User: The target is the C-glycoside deglycosidase beta subunit from Microbacterium trichothecenolyticum.

Target sequence: MIPDRIIEQGTLRTDGPRAAVEVRLPWYRALPGSCIAGAELTIDGKTAPAESLRWEMNGAEFTFDELRTNIDEWWFPTDSAVLSGDLDIEADAEHEVTVGLTLYIPYIIISDTETLHIDEKNTKTMKAVAA

Starting nanobody, numbered sequentially: EVQLVESGGGLVQPGGSLRLSCAASGFDSSDISIIHWVRRAPGKGEELVARLNTYDGETYYADSVKGRFTISADISKNTAYLQMNSLRVEDTAVYYCARLIIRRPDGRVVSARLHWGQGTLVTVSS

In silico complex, binder last:
């Protein structure tokens, strides 16, 4: 089922100062970049600074500020994206990875003024591979 | 804890009808709920069949079921339904109920996640 597939198992990478992991859309309908409201990357209890996060999809890399206005690039349920951030982790060691995602669902109306957000979180343990 | 239990599946001939039910618990029945029926046919991915938004009454139906299927809810029983008429062999699938439950613990930002039932099998065959 959709809820257990945010983190792609076995995809944790590090190049020293940064860590990256592949993520899948935990929703049944594709969303544009502007609906990817935020993310959190935590490894072994340490959370990457929000401003260090980068989102890679469709062959391009974005900051979350760039995603906020991107209505043209879409994340499909069948596609992986890459979430990366500033975290210094040890290659060839097991790490506990937690990814949180906040997604806007603007086509489902729940009040006159509020936009529906869904918050999904996923935790997996895996070995980091040197990038 | 939110629990969703589907029922009403079974074997039916083409042209027949079934009504699926999804009994829900673990939340206030007056809370806004976005109710989904999703199906998975053998060898196929998940298809959103119908959605009902209890806030504004808006519905969505897949093109393959428009005019034949109707989603509804009985708020007092905290139960959602899918009335399936004029059933076809290609409607054979496991049908899942799924709900977003809208909770505002701090009264400001709405944050939700999708809860799923276990599914009920519908087989349409001569």
């Amino acid at each position: 089922m959709i809820p257990d597939r945010i983190i792609e198992q076995g995809t944790l990478r590090t190049d020293g100062p940064r860590a990256a992991v592949e993520v899948r859309l935990p929703w049944y309908r594709a969303l544009p970049g502007s609906c990817i409201a935020g993310a959190e990357l935590t490894i072994d209890g340490k959370t990457a600074p929000a401003e260090s996060l980068r989102w890679e999809m469709n062959g391009a890399e974005f900051t979350f500020d760039e995603l906020r206005t991107n209505i043209d690039e879409w994340w499909f349920p069948t596609d992986s994206a890459v979430l990366s951030g500033d975290l210094d982790i040890e290659a060839d060691a097991e790490h506990e990875v937690t990814v949180g995602l906040t997604l806007y669902i603007p086509y489902i109306i729940i009040s006159d003024t509020e936009t529906l957000h869904i918050d999904e979180k996923n935790t997996k343990t895996m070995k980091a591979v040197a990038a | 804890e939110v629990q969703l239990v589907e029922s009403g599946g079974g074997l039916v001939q083409p042209g027949g009808s079934l009504r699926l039910s999804c009994a829900a618990s673990g939340f206030d029945s007056s809370d806004i709920s976005i109710i989904h029926w999703v199906r998975r046919a053998p060898g196929k991915g998940e298809e959103l069949v119908a959605r009902l938004n209890t806030y504004d009454g808006e519905t969505y139906y897949a093109d393959s079921v428009k005019g034949r299927f109707t989603i509804s809810a009985d708020i007092s029983k905290n139960t959602a339904y899918l009335q399936m008429n004029s059933l076809r062999v290609e409607d054979t699938a496991v049908y899942y109920c799924a709900r977003l439950i809208i909770r505002r613990p701090d009264g400001r930002v709405v944050s939700a996640r999708l809860h799923w039932g276990q599914g009920t099998l519908v087989t349409v065959s001569s």

Reply: All structures and effects on binding described here are predicted by a model, not measured in a laboratory.

User: What does the first step, Ser111Arg in the binder, do?

Reply: It is predicted to stabilize the complex and becomes the reference. In CDR3, serine hydrogen-bonds to target Asp119. The longer, positive arginine forms a salt bridge with that aspartate and a hydrogen bond to target Thr102, which probably explains the gain.

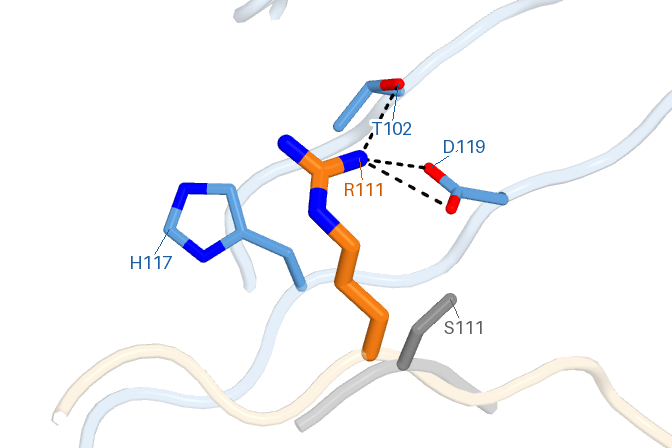
Ser111Arg, with the old side chain gray, the new one orange, and target Thr102, His117 and Asp119 blue. Dashes in these pictures mark polar contacts in a single prediction; the description keeps to bonds found in a majority of the models.

User: Building on that, what about Asn53Asp/Asp56Ile/Val110His/Leu114Asn?

Reply: The set is predicted to be severely damaging and is dropped. In the reference, binder Asn53, Val110 and Leu114 hydrogen-bond to the target. The variant cannot be placed reliably, so its contacts are unknown, and this step singles out no culprit.

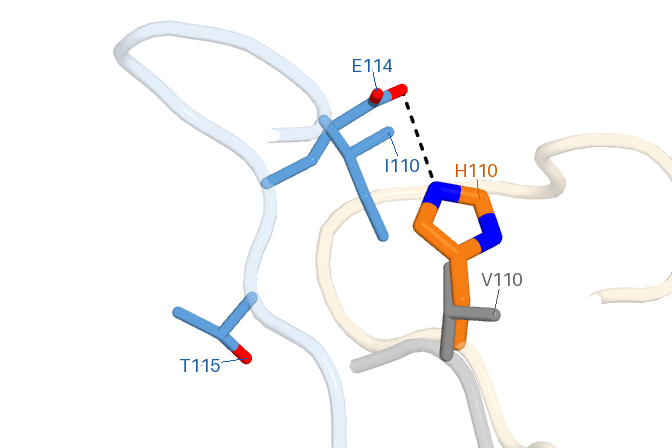
Val110His with target Ile110, Glu114 and Thr115.

User: How does Asn53Gln fare?

Reply: It underperforms in silico, so the reference stands. Asparagine in CDR2 hydrogen-bonds to the backbone of target Ile109, whereas glutamine here only grazes Ile108 and Ile109. The extra carbon seems to misplace the amide in this setting.

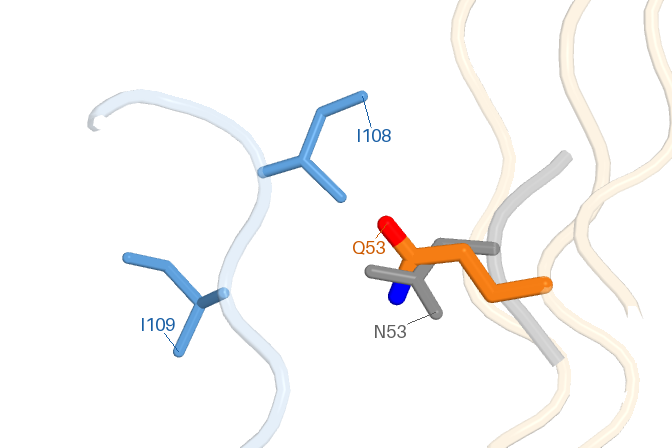
Asn53Gln with target Ile108 and Ile109.

User: And Asp56Asn?

Reply: It is predicted to be tolerated, without benefit, and is not kept. Both side chains merely brush target Ile109, suggesting that the charge matters little.

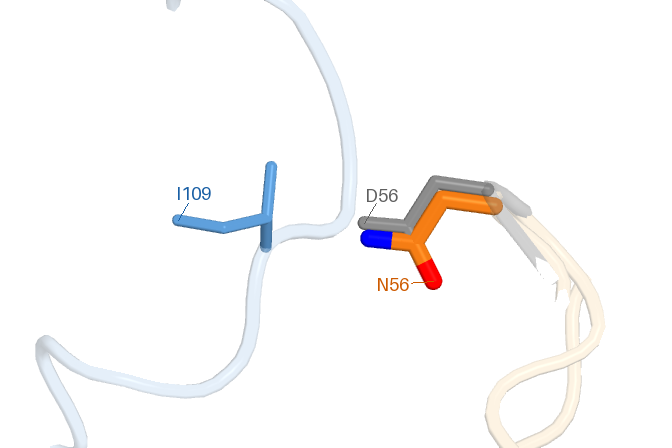
Asp56Asn beside target Ile109.

User: What happens with Arg104Tyr?

Reply: Predicted binding is about the same, and arginine stays. Its salt bridge to target Glu114 disappears and tyrosine finds no lasting partner, so that bridge appears dispensable.

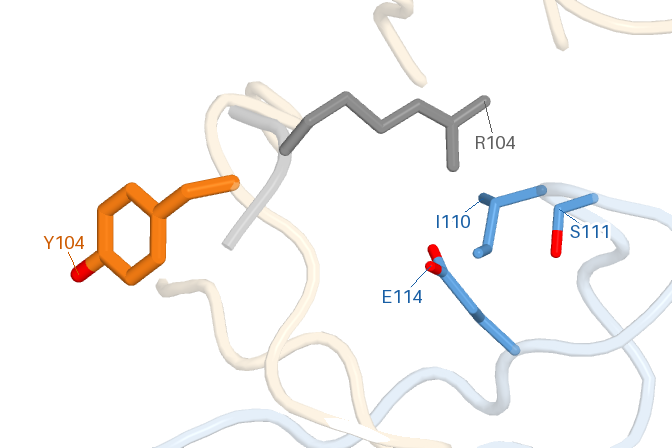
Arg104Tyr with target Ile110, Ser111 and Glu114.

User: What about Val110Asn?

Reply: It roughly matches the reference in silico and is not adopted. Valine rests against target Ile110 and Glu114 and pairs its backbone with those of Thr115 and His117. Asparagine loses the Ile110 contact but still hydrogen-bonds to both strand residues, which may be enough.

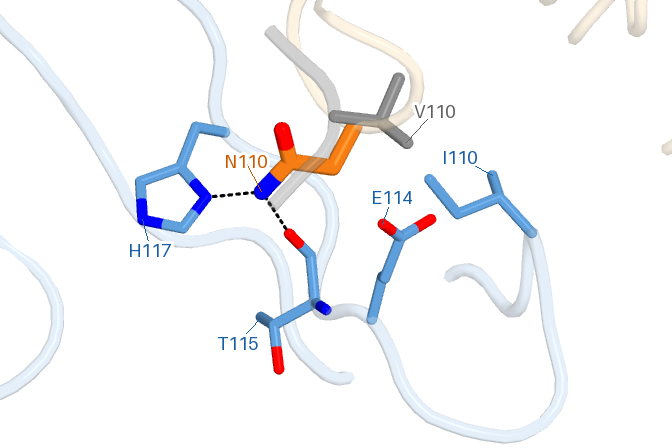
Val110Asn with target Ile110, Glu114, Thr115 and His117.

User: What does Asn53Asp do alone?

Reply: It is predicted to destabilize the complex greatly and is rejected. No dependable binding geometry emerges. Aspartate lacks asparagine's hydrogen-bond donor, so it plausibly cannot keep the bond to the target's Ile109 backbone. This change could by itself account for the second step's result.

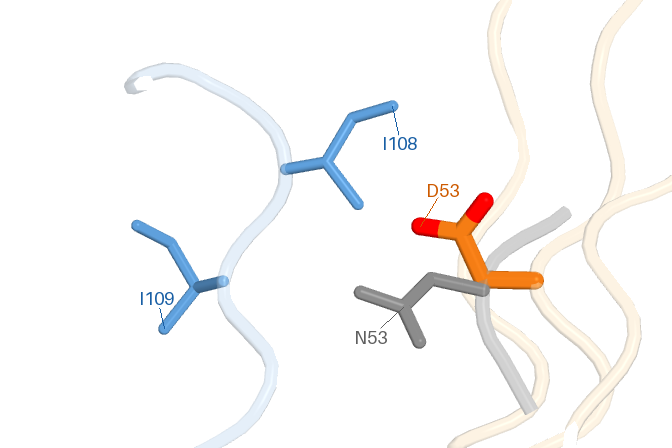
Asn53Asp with target Ile108 and Ile109.

User: And Val109Gln?

Reply: The predicted effect is neutral, leaving the reference in place. Glutamine lies against target His117, as valine does, and adds a hydrogen bond to it, perhaps only replacing one with water.

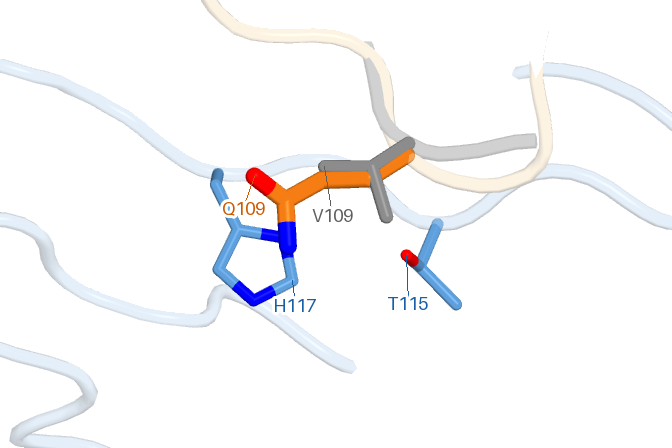
Val109Gln with target Thr115 and His117.

User: How does Val109Ile compare?

Reply: It too is predicted to be tolerated and is not retained. Isoleucine preserves the contact with target His117, which apparently accepts varied neighbors.

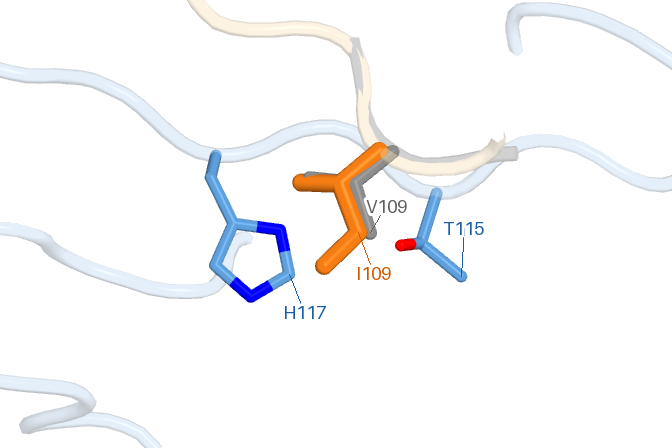
Val109Ile with target Thr115 and His117.

User: What comes of Tyr55Met?

Reply: The variant is predicted to bind far more weakly, so tyrosine stays. Its ring in CDR2 spans target Ile109, Ile110 and Ser111, while methionine reaches only Ile110. A thin, flexible chain probably covers this largely hydrophobic loop poorly.

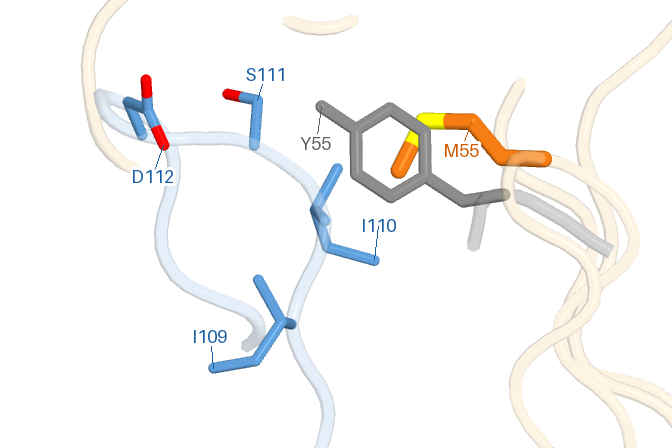
Tyr55Met with target Ile109, Ile110, Ser111 and Asp112.

User: What about Arg51Gln?

Reply: It is predicted to destabilize the complex and is discarded. Both residues hydrogen-bond from CDR2 to target Tyr28, so the direct contacts do not explain the loss. Elsewhere, binder Glu46 loses a salt bridge to target Arg5, which may contribute.

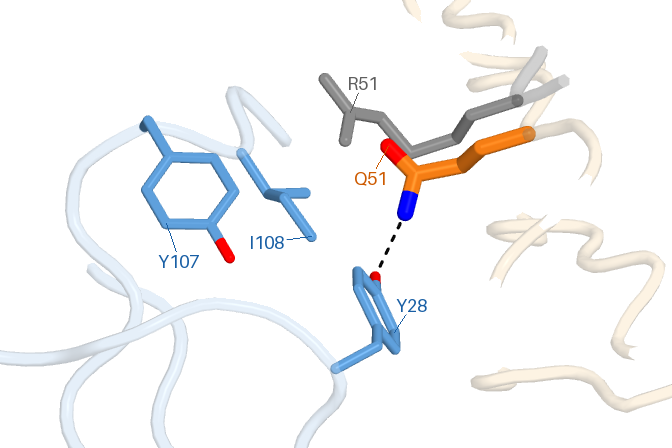
Arg51Gln with target Tyr28, Tyr107 and Ile108.

User: And Glu58Lys?

Reply: It performs much like the reference in silico and is left out. Neither side chain at this CDR2 position consistently touches the target, which may be why reversing the charge does little.

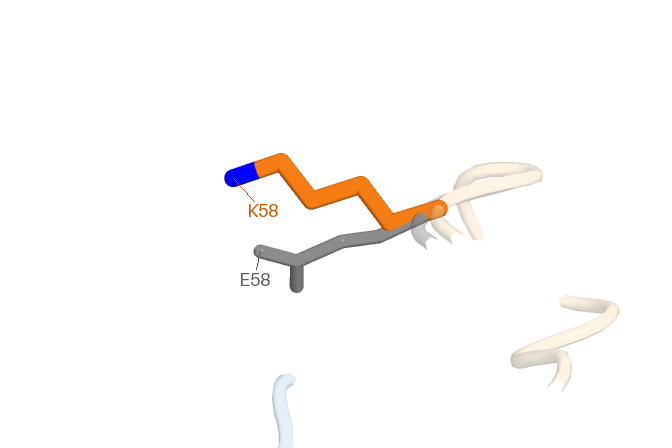
Glu58Lys, with no target residue close enough to draw.

User: How does Asn53Gln/Asp56Asn/Arg111Ser/Leu114Phe do?

Reply: It underperforms badly in silico, and the reference holds. The set removes the arginine that pairs with target Asp119 and enlarges the residue against target Trp27. Without a trustworthy model of the complex, the loss cannot be divided among the changes.

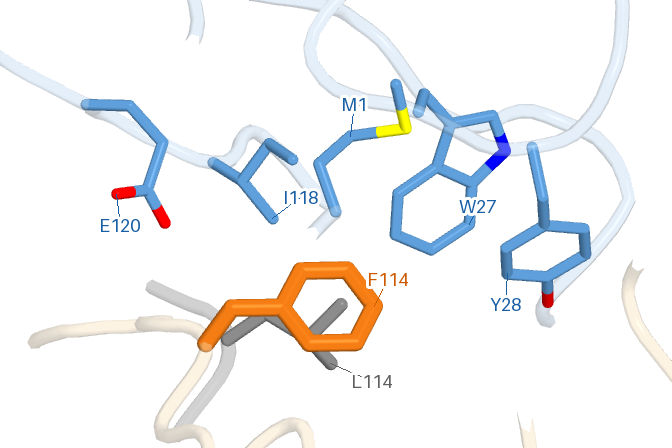
Leu114Phe with target Trp27, Tyr28, Ile118 and Glu120.

User: What does Tyr55Val do?

Reply: It is predicted to be highly damaging and is dropped. Short valine scarcely reaches target Ile109 and Ile110, which tyrosine covers. Together with methionine's result, this suggests that hydrophobicity is insufficient without the ring's reach and breadth.

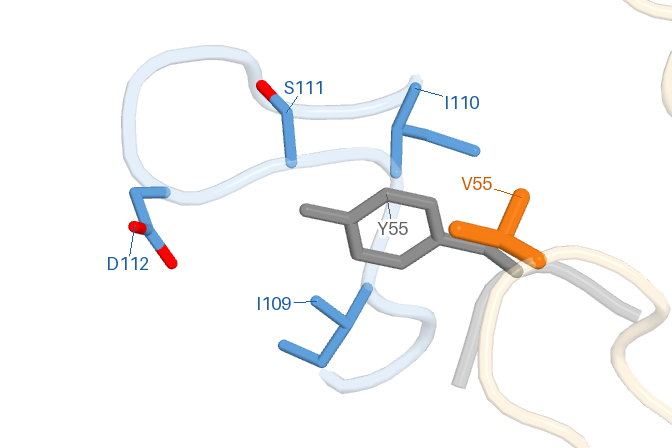
Tyr55Val with target Ile109, Ile110, Ser111 and Asp112.

User: And Asn53Gly/Glu58Lys/Val109Ile/Arg111Ser?

Reply: This variant is predicted to bind much more weakly and is set aside. Binder Gly53 and Ser111 lose their hold on the target, Lys58 stays clear of it, and binder residue 109 shifts from target His117 to Ile110 and Leu116. The lost polar bonds are plausible causes, though neither is isolated here.

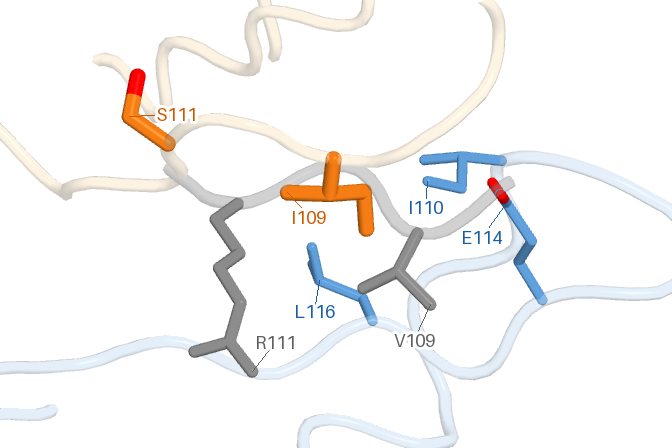
Val109Ile/Arg111Ser with target Ile110, Glu114 and Leu116, the old binder overlaid on the new pose.

User: What about Asp28Ser/Ile32Glu/Asn53Gln/Asp56Asn?

Reply: It slightly outperforms the reference in silico, and all four changes carry forward. In CDR1, position 28 stays out of contact and position 32 gives up a faint touch on target Ile110. Binder Asn56 still skims target Ile109, whose backbone now hydrogen-bonds to binder Gln53 and Tyr55. Glutamine misses that bond when introduced alone, so context seems to matter, but no single change can take the credit.

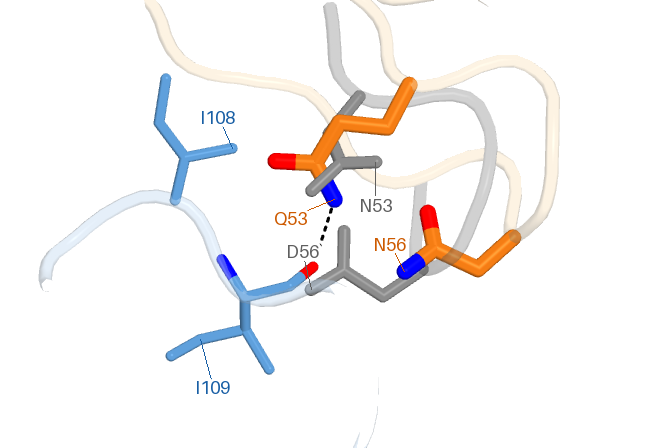
Asn53Gln/Asp56Asn with target Ile108 and Ile109.

User: How does Leu100Val fare on this reference?

Reply: It is predicted to be advantageous and joins the reference. Leucine in CDR3 contacts target Trp27 and Ile118. Valine keeps only Ile118, while binder Arg111 regains a hydrogen bond to target Thr102. The smaller side chain may let the loop settle better, though the contacts do not establish this.

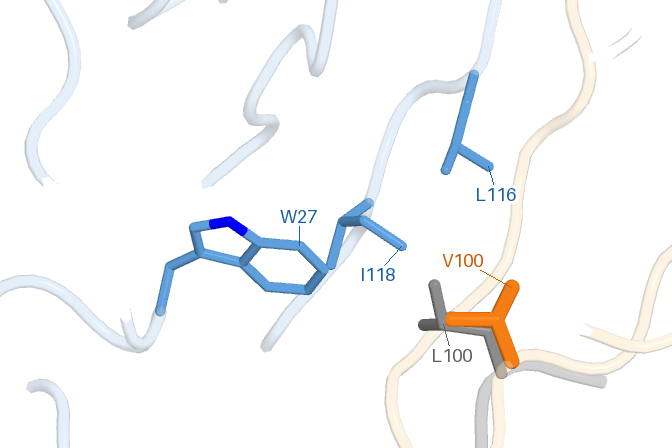
Leu100Val with target Trp27, Leu116 and Ile118.

User: And Val110Trp?

Reply: It is predicted to destabilize the complex strongly, so valine remains. Tryptophan touches target Ile110 and hydrogen-bonds to Glu114, but the backbone pairing with Thr115 and His117 is gone. Its bulk probably pries CDR3 from a strand that the smaller asparagine can still hold.

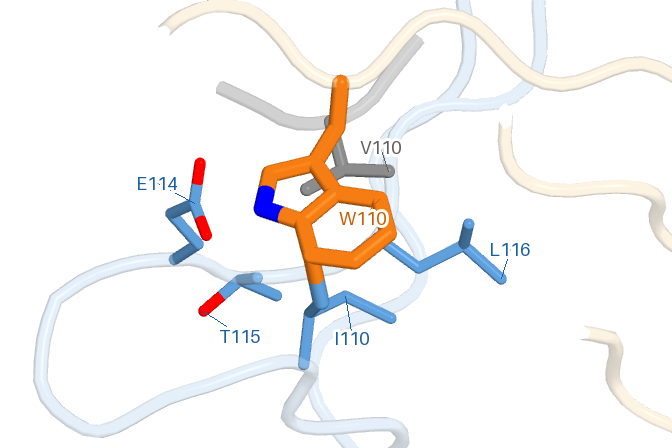
Val110Trp with target Ile110, Glu114, Thr115 and Leu116.

User: What happens with Leu114Asp?

Reply: The variant is predicted to bind more weakly and is not kept. Leucine sits against the rings of target Trp27 and Tyr28. Aspartate retains Trp27 and gains hydrogen bonds to target Met1, but loses Tyr28 and lies near the negative Glu120. Repulsion and poorer hydrophobic contact likely outweigh the new bonds.

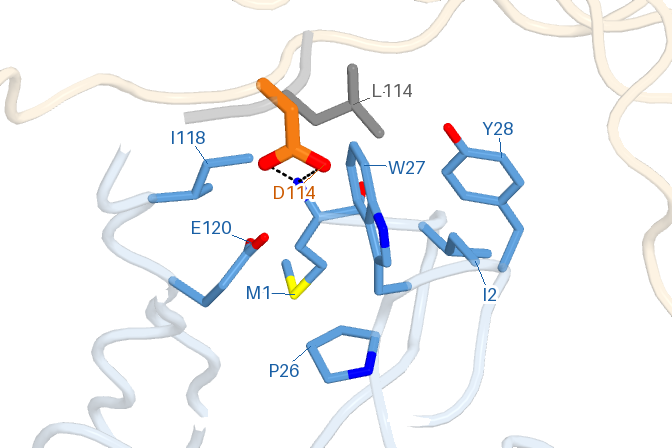
Leu114Asp with target Met1, Trp27, Tyr28 and Glu120.

User: Which design is best overall?

Reply: The one carrying Asp28Ser/Ile32Glu/Asn53Gln/Asp56Asn/Leu100Val/Ser111Arg. It far outperforms the starting design in silico, and its interface is predicted with confidence.

Final sequence: EVQLVESGGGLVQPGGSLRLSCAASGFSSSDESIIHWVRRAPGKGEELVARLQTYNGETYYADSVKGRFTISADISKNTAYLQMNSLRVEDTAVYYCARVIIRRPDGRVVRARLHWGQGTLVTVSS

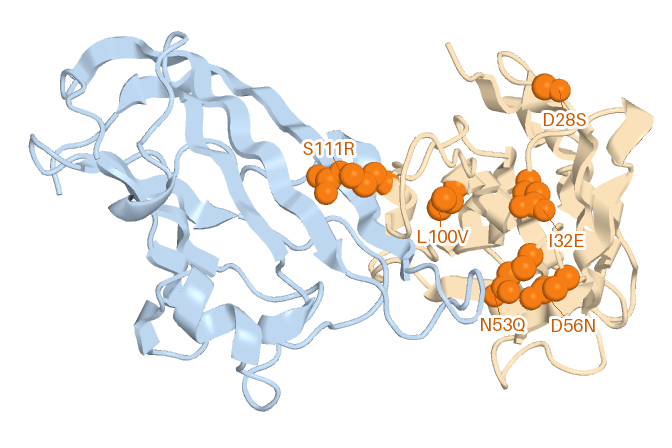
The final complex, with the target pale blue, the binder pale orange and the changed side chains as orange spheres.

User: What does this target want from a binder?

Reply: The predictions favor a CDR3 whose backbone, at positions 108, 110 and 112, pairs with target Thr115, His117 and Asp119. Around it, they favor arginine at binder 111 facing target Asp119, a compact residue at 110, valine over leucine at 100, and leucine at 114 against target Trp27 and Tyr28.

In CDR2, they favor tyrosine at 55 over target Ile109 and Ile110, arginine at 51, and a neutral amide at 53 placed to bond with the target's Ile109 backbone. Binder His36 and Leu48 also meet target Tyr28, and framework Glu46 and Trp116 contact the target's N-terminus, though no step tests them.

Binder positions 56, 58, 104 and 109 accept the single changes tried. The predictions argue against aspartate at 53 or 114, methionine or valine at 55, and anything as bulky as tryptophan at 110.